User: A phenylalanine stands among arginines and lysines on this RxLR effector protein from Phytophthora. How does a 64-residue minibinder meet that site?

Target: MQPAFRRNVNTQDIRATPPNPSTHQASTAVLSKRPKDLFELWHEYQIGCGDLKAAKDFTAIERGANKFACSRRKVFWDVVASLVRSGFTSDAAIDKVYSVYGRQLSVSSILVALRADRKNGGHPRLRV

Starting binder: QYSLEEVYRLLEREAYDYYQYIKKEMAGKSDYEIYQRIERDASDDPEIYPLIIMFFLEDIKNSQ

Backbone model:
């Protein structure tokens, strides 16, 4: 038996270092406070916000921990996603939402209006 | 098209419905535990959060 001088790349060389007590800034599954406009709301969904994890990547447990806010924002995320699937850029989809409800309404107001319209099958100008 | 009055009523209704849900889900929990849940759930939104807190505080007062 020749010596293992060329030991195969040891796939078990998993570092056995004990995990450090975590103080690092990992992506967190918390939604941002007070998004200023619908563009920020969509960006948080797709990309995240600073150290905050993209909402599209939340696990079911993470969505459950944010259930109310996720539920309110989901109606907007779904509308934009469906418009994008139909051929809009995300910016054009968001502009279309603003054209329906008015740029004078706050994010919170647009979310509640979207939810009210969803109960009636969604706003006709936003359906694909 | 929604008027500002209609939007406010929709926000108020959503806040009320949320609080009724939390009241049932957290039956038997302390007022502080319920407050912490409301803050965690809704403090991201400066318009609906005060409405939820209003319903919570009224319920505390009426249960005295």
């Amino acid at each position: 038996m020749q010596p293992a001088f060329r030991r195969n790349v040891n796939t078990q060389d998993i570092r056995a270092t004990p995990p450090n007590p975590s103080t690092h800034q990992a992506s967190t599954a918390v939604l941002s406070k007070r998004p200023k406009d619908l563009f920020e709301l969509w960006h948080e969904y797709q990309i995240g916000c600073g150290d905050l994890k993209a909402a599209k990547d939340f696990t079911a447990i993470e969505r459950g921990a944010n259930k109310f806010a996720c539920s309110r924002r989901k109606v907007f995320w779904d509308v934009v996603a469906s418009l994008v699937r139909s051929g809009f850029t995300s910016d054009a989809a968001i502009d279309k939402v603003y054209s329906v409800y008015g740029r004078q309404l706050s994010v919170s107001s647009i979310l509640v209006a979207l939810r009210a319209d969803r109960k009636n099958g969604g706003h006709p100008r936003l359906r694909v | 098209q929604y008027s500002l009055e209609e939007v406010y009523r929709l926000l108020e209704r959503e806040a009320y419905d949320y609080y009724q849900y939390i009241k049932k889900e957290m039956a038997g929990k302390s007022d502080y535990e319920i407050y912490q849940r409301i803050e965690r759930d809704a403090s991201d939104d400066p318009e609906i959060y005060p409405l939820i807190i209003m319903f919570f505080l009224e319920d505390i007062k009426n249960s005295q």

Expert: That is the target's Phe68, surrounded by binder Tyr18, Asp41, Ala42, Ile48 and Ile52. The binder's first helix lies along target Ser109, Val112 and Ala116, and an acidic binder loop faces target Lys33, Arg72 and Arg73. All structures and effects here are model-based predictions, untested by experiment.

User: Binder Asp44 touches target Lys33, bonds to Arg34's backbone and pairs with Arg73. Binder Asp45 pairs with target Arg72 and hydrogen-bonds to Ser108. Would D44E with D45N hurt the grip?

Expert: Yes, predicted binding weakens greatly, so the starting design remains the running best. Glu44 keeps only Lys33, and Asn45 only Ser108. Lengthening one acid and neutralising the other probably costs both salt bridges.

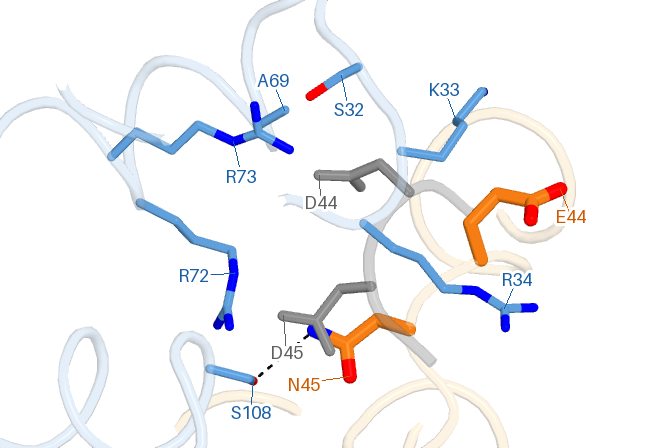
D44E and D45N near target Lys33, Arg72, Arg73 and Ser108, with old side chains gray, new ones orange and target residues blue. The close-ups each come from a single predicted structure, whose polar contacts are dashed; the discussion ignores those that don't recur across predictions.

User: Summarise the consequence of D45E with P46M, replacing the binder's Arg72 partner and a proline resting on target Arg34.

Expert: Reduced binding is predicted. Glu45 pairs with target Arg72 and Arg73 but loses Ser108, Met46 finds no steady partner, and binder Asp44 loses its backbone bond. Keeping the charge seems insufficient when the loop's fit changes.

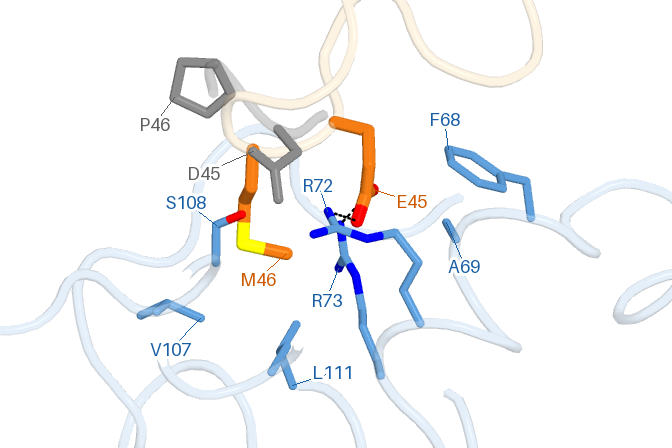
D45E and P46M near target Phe68, Arg72 and Arg73.

User: Binder Leu11 touches target Ser108 and Val112, while binder Tyr32 has no steady contact. With L11F and Y32E, does the binder become less sticky?

Expert: No, it is modelled as about equally sticky, and neither mutation is kept. Phe11 adds target Ser109, while Glu32 makes no lasting contact. Gains and losses elsewhere may cancel.

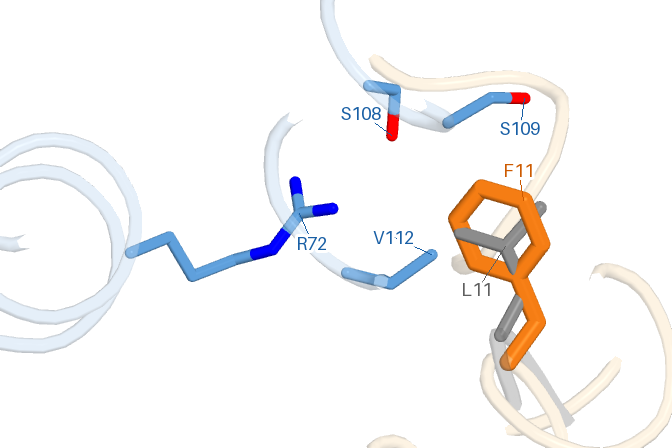
L11F near target Ser108, Ser109 and Val112.

User: Binder Ile48 lies against target Phe68 and Arg72, and Asp45 bridges Arg72 and Ser108. Is complex formation favoured by D45S with I48M?

Expert: Strongly disfavoured, in the model. Ser45 hardly reaches either partner, Met48 leaves Phe68, and binder Glu14 also loses its salt bridge to Arg72. Leaving that arginine without these acids is a likely cost.

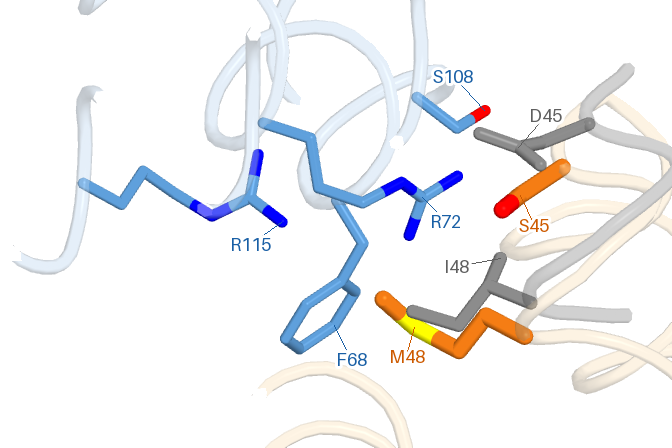
I48M and D45S near target Phe68, Arg72 and Ser108.

User: Binder Tyr18 touches target Phe68, and binder Glu47 hydrogen-bonds to target Ser106 and touches Ser108. Would Y18V with E47H hurt?

Expert: Yes, a large loss is predicted. Val18 still meets Phe68, but binder Ala42 and Ile48 no longer do, and His47 loses the Ser106 bond. Either thinner packing or the missing carboxylate could be responsible.

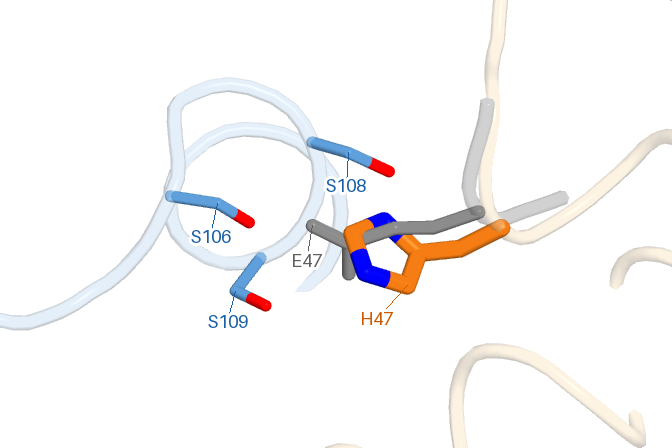
E47H near target Ser106, Ser108 and Ser109.

User: Summarise the effect of Y18R with E47T, at those same contacts with target Phe68 and Ser106.

Expert: Greatly reduced predicted binding, with no reliable docked structure. Contacts therefore cannot explain it, though adding positive charge and removing an acid plausibly suits this basic surface poorly.

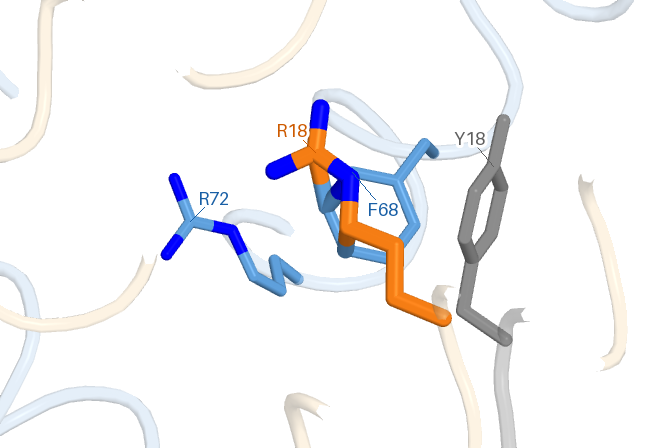
Y18R near target Phe68 and Arg72.

User: With D44E and D45T, replacing the binder aspartates paired with target Arg73 and Arg72, is the binder less sticky?

Expert: Yes, much less, by prediction. Glu44 touches only target Lys33, and Thr45 only Phe68. Both salt bridges vanish again, suggesting that glutamate at 44 is no simple stand-in for aspartate.

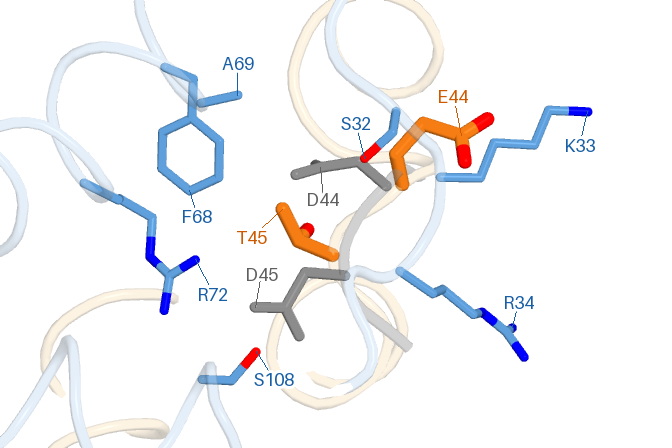
D44E and D45T near target Lys33, Phe68 and Arg72.

User: Binder Glu14 pairs with target Arg72 and Arg115, and Asp44 with Arg73. Is complex formation favoured by E14M with D44A?

Expert: Heavily disfavoured, as computed. Met14 settles against target Phe68, Arg72 and Val112, and Ala44 keeps Lys33 and a bond to Arg34. The new packing apparently cannot offset removing both acids, though their separate costs are unknown.

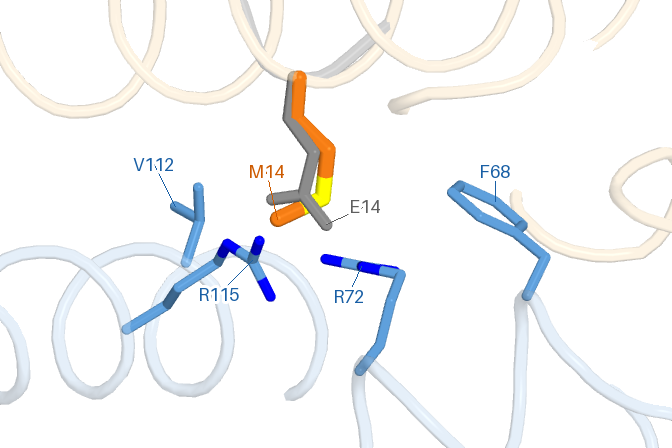
E14M near target Phe68, Arg72, Val112 and Arg115.

User: Binder Ser43 hydrogen-bonds to target Lys33, close to Asp45's salt bridge with Arg72. Would S43R with D45K hurt?

Expert: Yes, predicted binding falls sharply, and no trustworthy arrangement emerges. The new positive side chains would face the target's lysine and arginines, so repulsion is a reasonable guess.

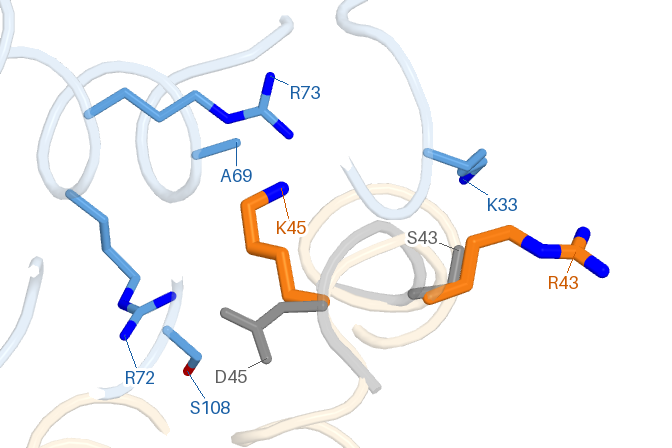
D45K and S43R laid onto the earlier design's pose, near target Lys33, Arg72 and Arg73.

User: Binder Arg40 grazes target Ala65, and Asp45 holds Arg72 and Ser108. Summarise the consequence of R40H with D45P.

Expert: Much weaker binding is expected. His40 remains peripheral, while Pro45 merely rests on Ser108. Proline offers no charge and restricts the backbone, which may also explain binder Asp44 losing its bond to target Arg34.

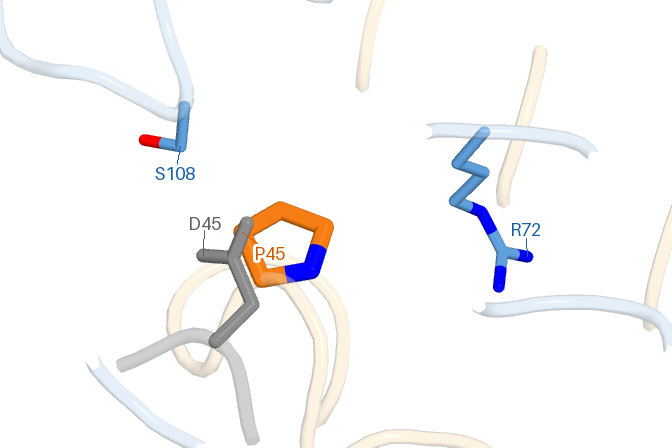
D45P near target Arg72 and Ser108.

User: Binder Asp44 and Pro46 both meet target Arg34, and Asp44 also reaches Lys33 and Arg73. With D44F and P46W, is the binder less sticky?

Expert: Yes, far less in the model. Phe44 touches target Lys33 and Ala69, and Trp46 stays on Arg34, but position 44's salt bridge and backbone bond disappear. Aromatic bulk seems a poor exchange for these polar links.

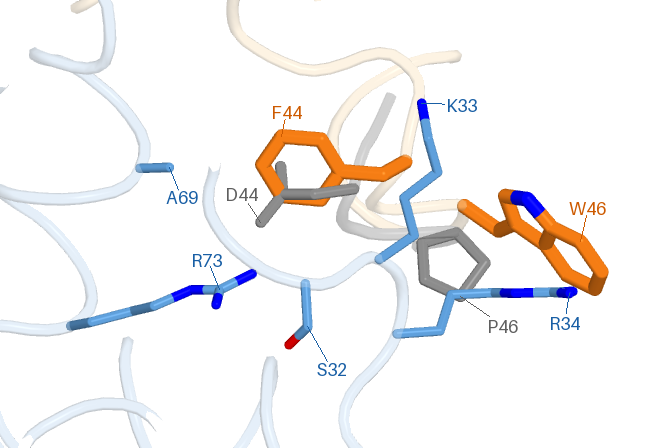
D44F and P46W near target Lys33, Arg34, Ala69 and Arg73.

User: Binder Gln1 brushes target Val100, and Glu14 pairs with Arg72 and Arg115. Is complex formation favoured by Q1E with E14N?

Expert: Disfavoured, the predictions say. Glu1 remains marginal. Asn14 touches target Phe68 and hydrogen-bonds to Arg72, probably too little to replace the salt bridges.

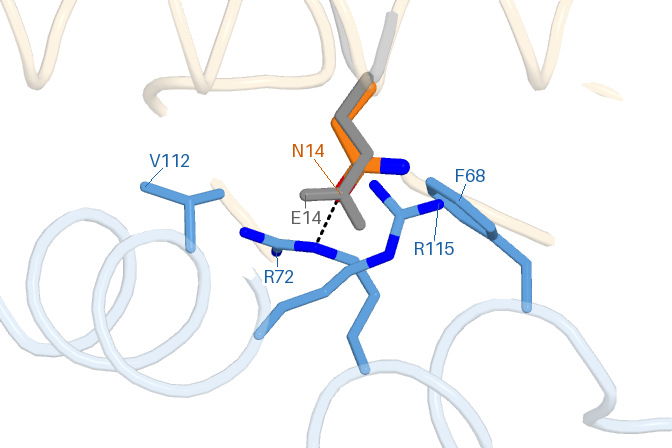
E14N near target Phe68, Arg72 and Arg115.

User: Binder Glu14 and Asp45 both pair with target Arg72. Would E14W with D45P hurt?

Expert: Yes, the predicted loss is severe, leaving no credible complex to inspect. Arg72 would lose both acids, and tryptophan may be too large for the space.

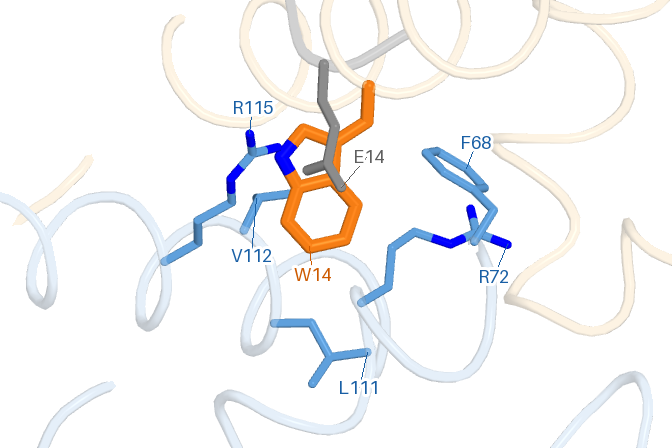
E14W near target Phe68, Arg72, Val112 and Arg115.

User: Binder Tyr2 lies against target Tyr101, Ala113, Ala116 and Asp117, hydrogen-bonding to the last. Binder Val7 touches target Leu105 and Ser109. Summarise the effect of Y2V with V7Q.

Expert: Sharply reduced predicted binding, without a dependable placement. Valine lacks tyrosine's reach and hydroxyl, and glutamine brings polarity beside a leucine, so either could loosen this end.

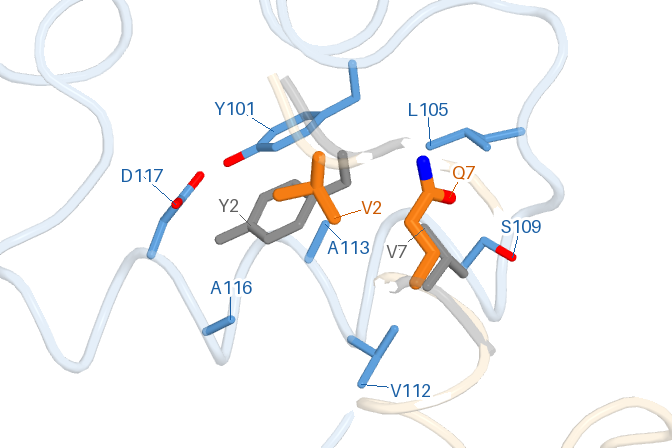
Y2V and V7Q laid onto the earlier design's pose, near target Tyr101, Leu105, Ala113 and Asp117.

User: Binder Leu10 covers target Val112 and Ala116, and Glu47 bonds to target Ser106. With L10A and E47Q, is the binder less sticky?

Expert: Yes, much less by prediction, and its position becomes uncertain. Alanine could leave a hydrophobic gap, while glutamine removes a negative charge facing a basic target.

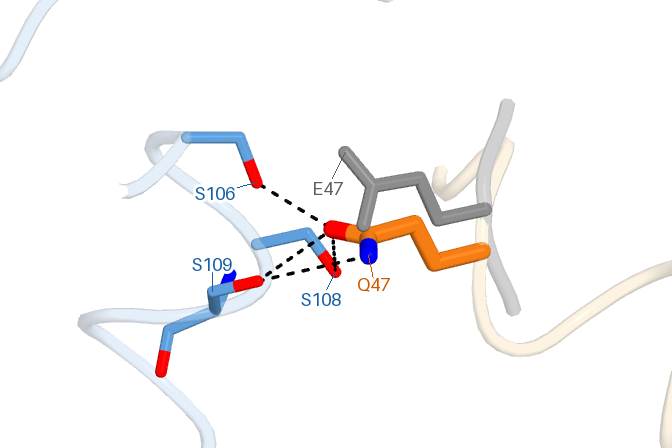
E47Q near target Ser106, Ser108 and Ser109.

User: Binder Val7 meets target Leu105 and Ser109, and Ile48 meets Phe68 and Arg72. Is complex formation favoured by V7I with I48M?

Expert: Strongly disfavoured, as modelled. Ile7 loses Leu105, while Met48 keeps both partners. So small a change in contacts does not explain so large a drop.

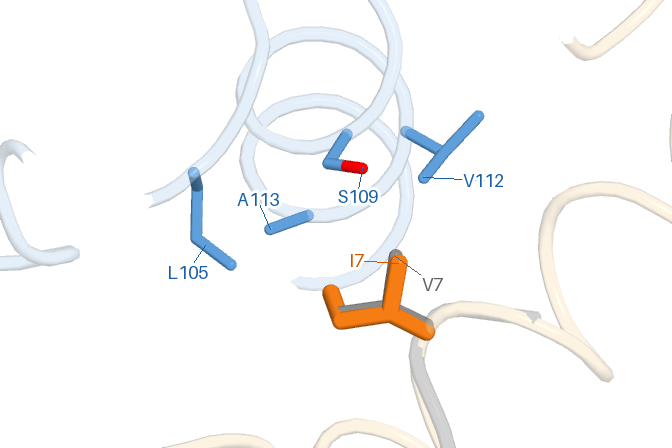
V7I near target Leu105 and Ser109.

User: Binder Arg13 has no steady partner, and Glu14 pairs with target Arg72 and Arg115. Would R13E with E14L hurt?

Expert: No, predicted binding improves, and this candidate becomes the running best. Glu13 pairs with target Lys119, and Leu14 nestles among Phe68, Val112, Arg72 and Arg115. Binder Asp17 now pairs with Arg115, and Glu47 gains a bond to target Ser109.

Leucine may suit this partly hydrophobic spot when nearby acids satisfy the arginines. Methionine packed similarly, but its candidate also lost Asp44 and lacked Glu13. Neither new mutation can take sole credit.

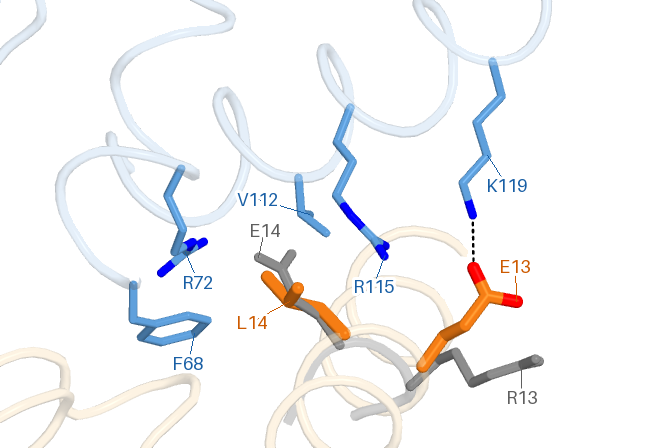
E14L and R13E near target Phe68, Arg72, Val112, Arg115 and Lys119.

User: In the running best, binder Leu11 touches target Val112, and Pro46 touches target Arg34. Summarise the consequence of L11F with P46S.

Expert: Enhanced binding is predicted, so both are carried forward. Phe11 spreads over target Ser108, Ser109 and Val112. Ser46 has no steady contact, and binder Ile52 leaves Phe68. The broader ring may help, but L11F with Y32E made little difference earlier, so P46S or the changed surroundings could matter too.

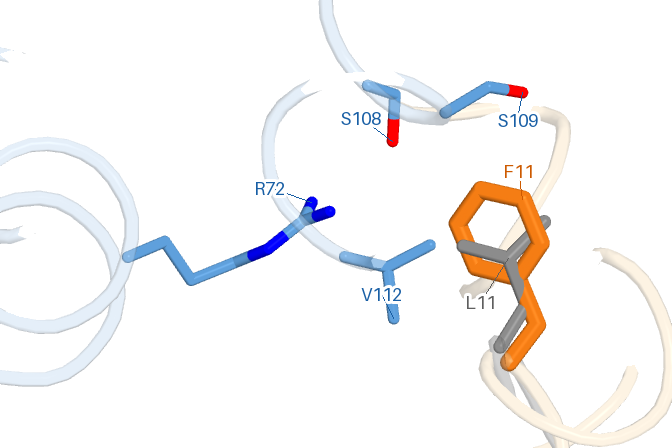
L11F near target Ser108, Ser109 and Val112.

User: Which candidate is best overall, and what does this target want?

Expert: The one carrying L11F, R13E, E14L and P46S, which has a confidently modelled interface and better predicted binding than the start.

Final binder: QYSLEEVYRLFEELAYDYYQYIKKEMAGKSDYEIYQRIERDASDDSEIYPLIIMFFLEDIKNSQ

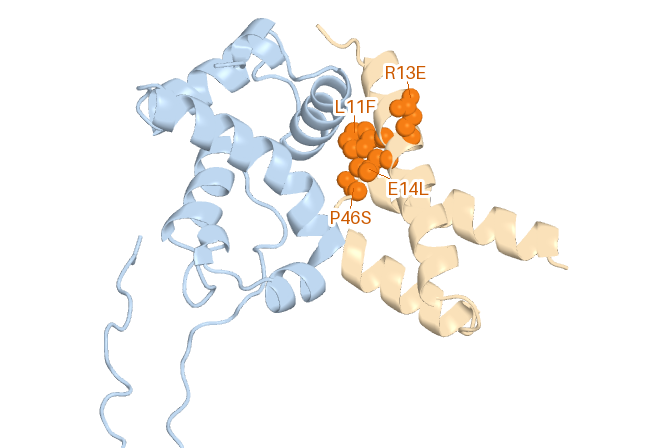
The whole final complex, with the target pale blue, the binder pale orange and side chains that differ from the start as orange spheres.

The predictions favour a hydrophobic strip edged with acids. On the binder, Tyr2 reaches target Tyr101 and Asp117, Val7 meets Leu105, and Leu10, Phe11 and Leu14 cover Val112. Binder Leu14, Tyr18 and Asp41 meet target Phe68, with Tyr21 bonding to neighbouring Lys67.

Around that strip, they favour binder Glu13 for target Lys119, Asp17 for Arg115, Asp45 for Arg72 and Ser108, and Glu47 for Ser106 and Ser109. Binder Asp44 holds the target's Lys33 and Arg34 loop, while position 46 needs no steady contact.

Every candidate replacing Asp44, Asp45, Glu47 or Ile48 fares worse, though always with a second mutation alongside. On that evidence, the predictions favour keeping those residues, avoiding new positive charges facing the site, and preserving the bulk of binder Tyr2, Leu10 and Tyr18.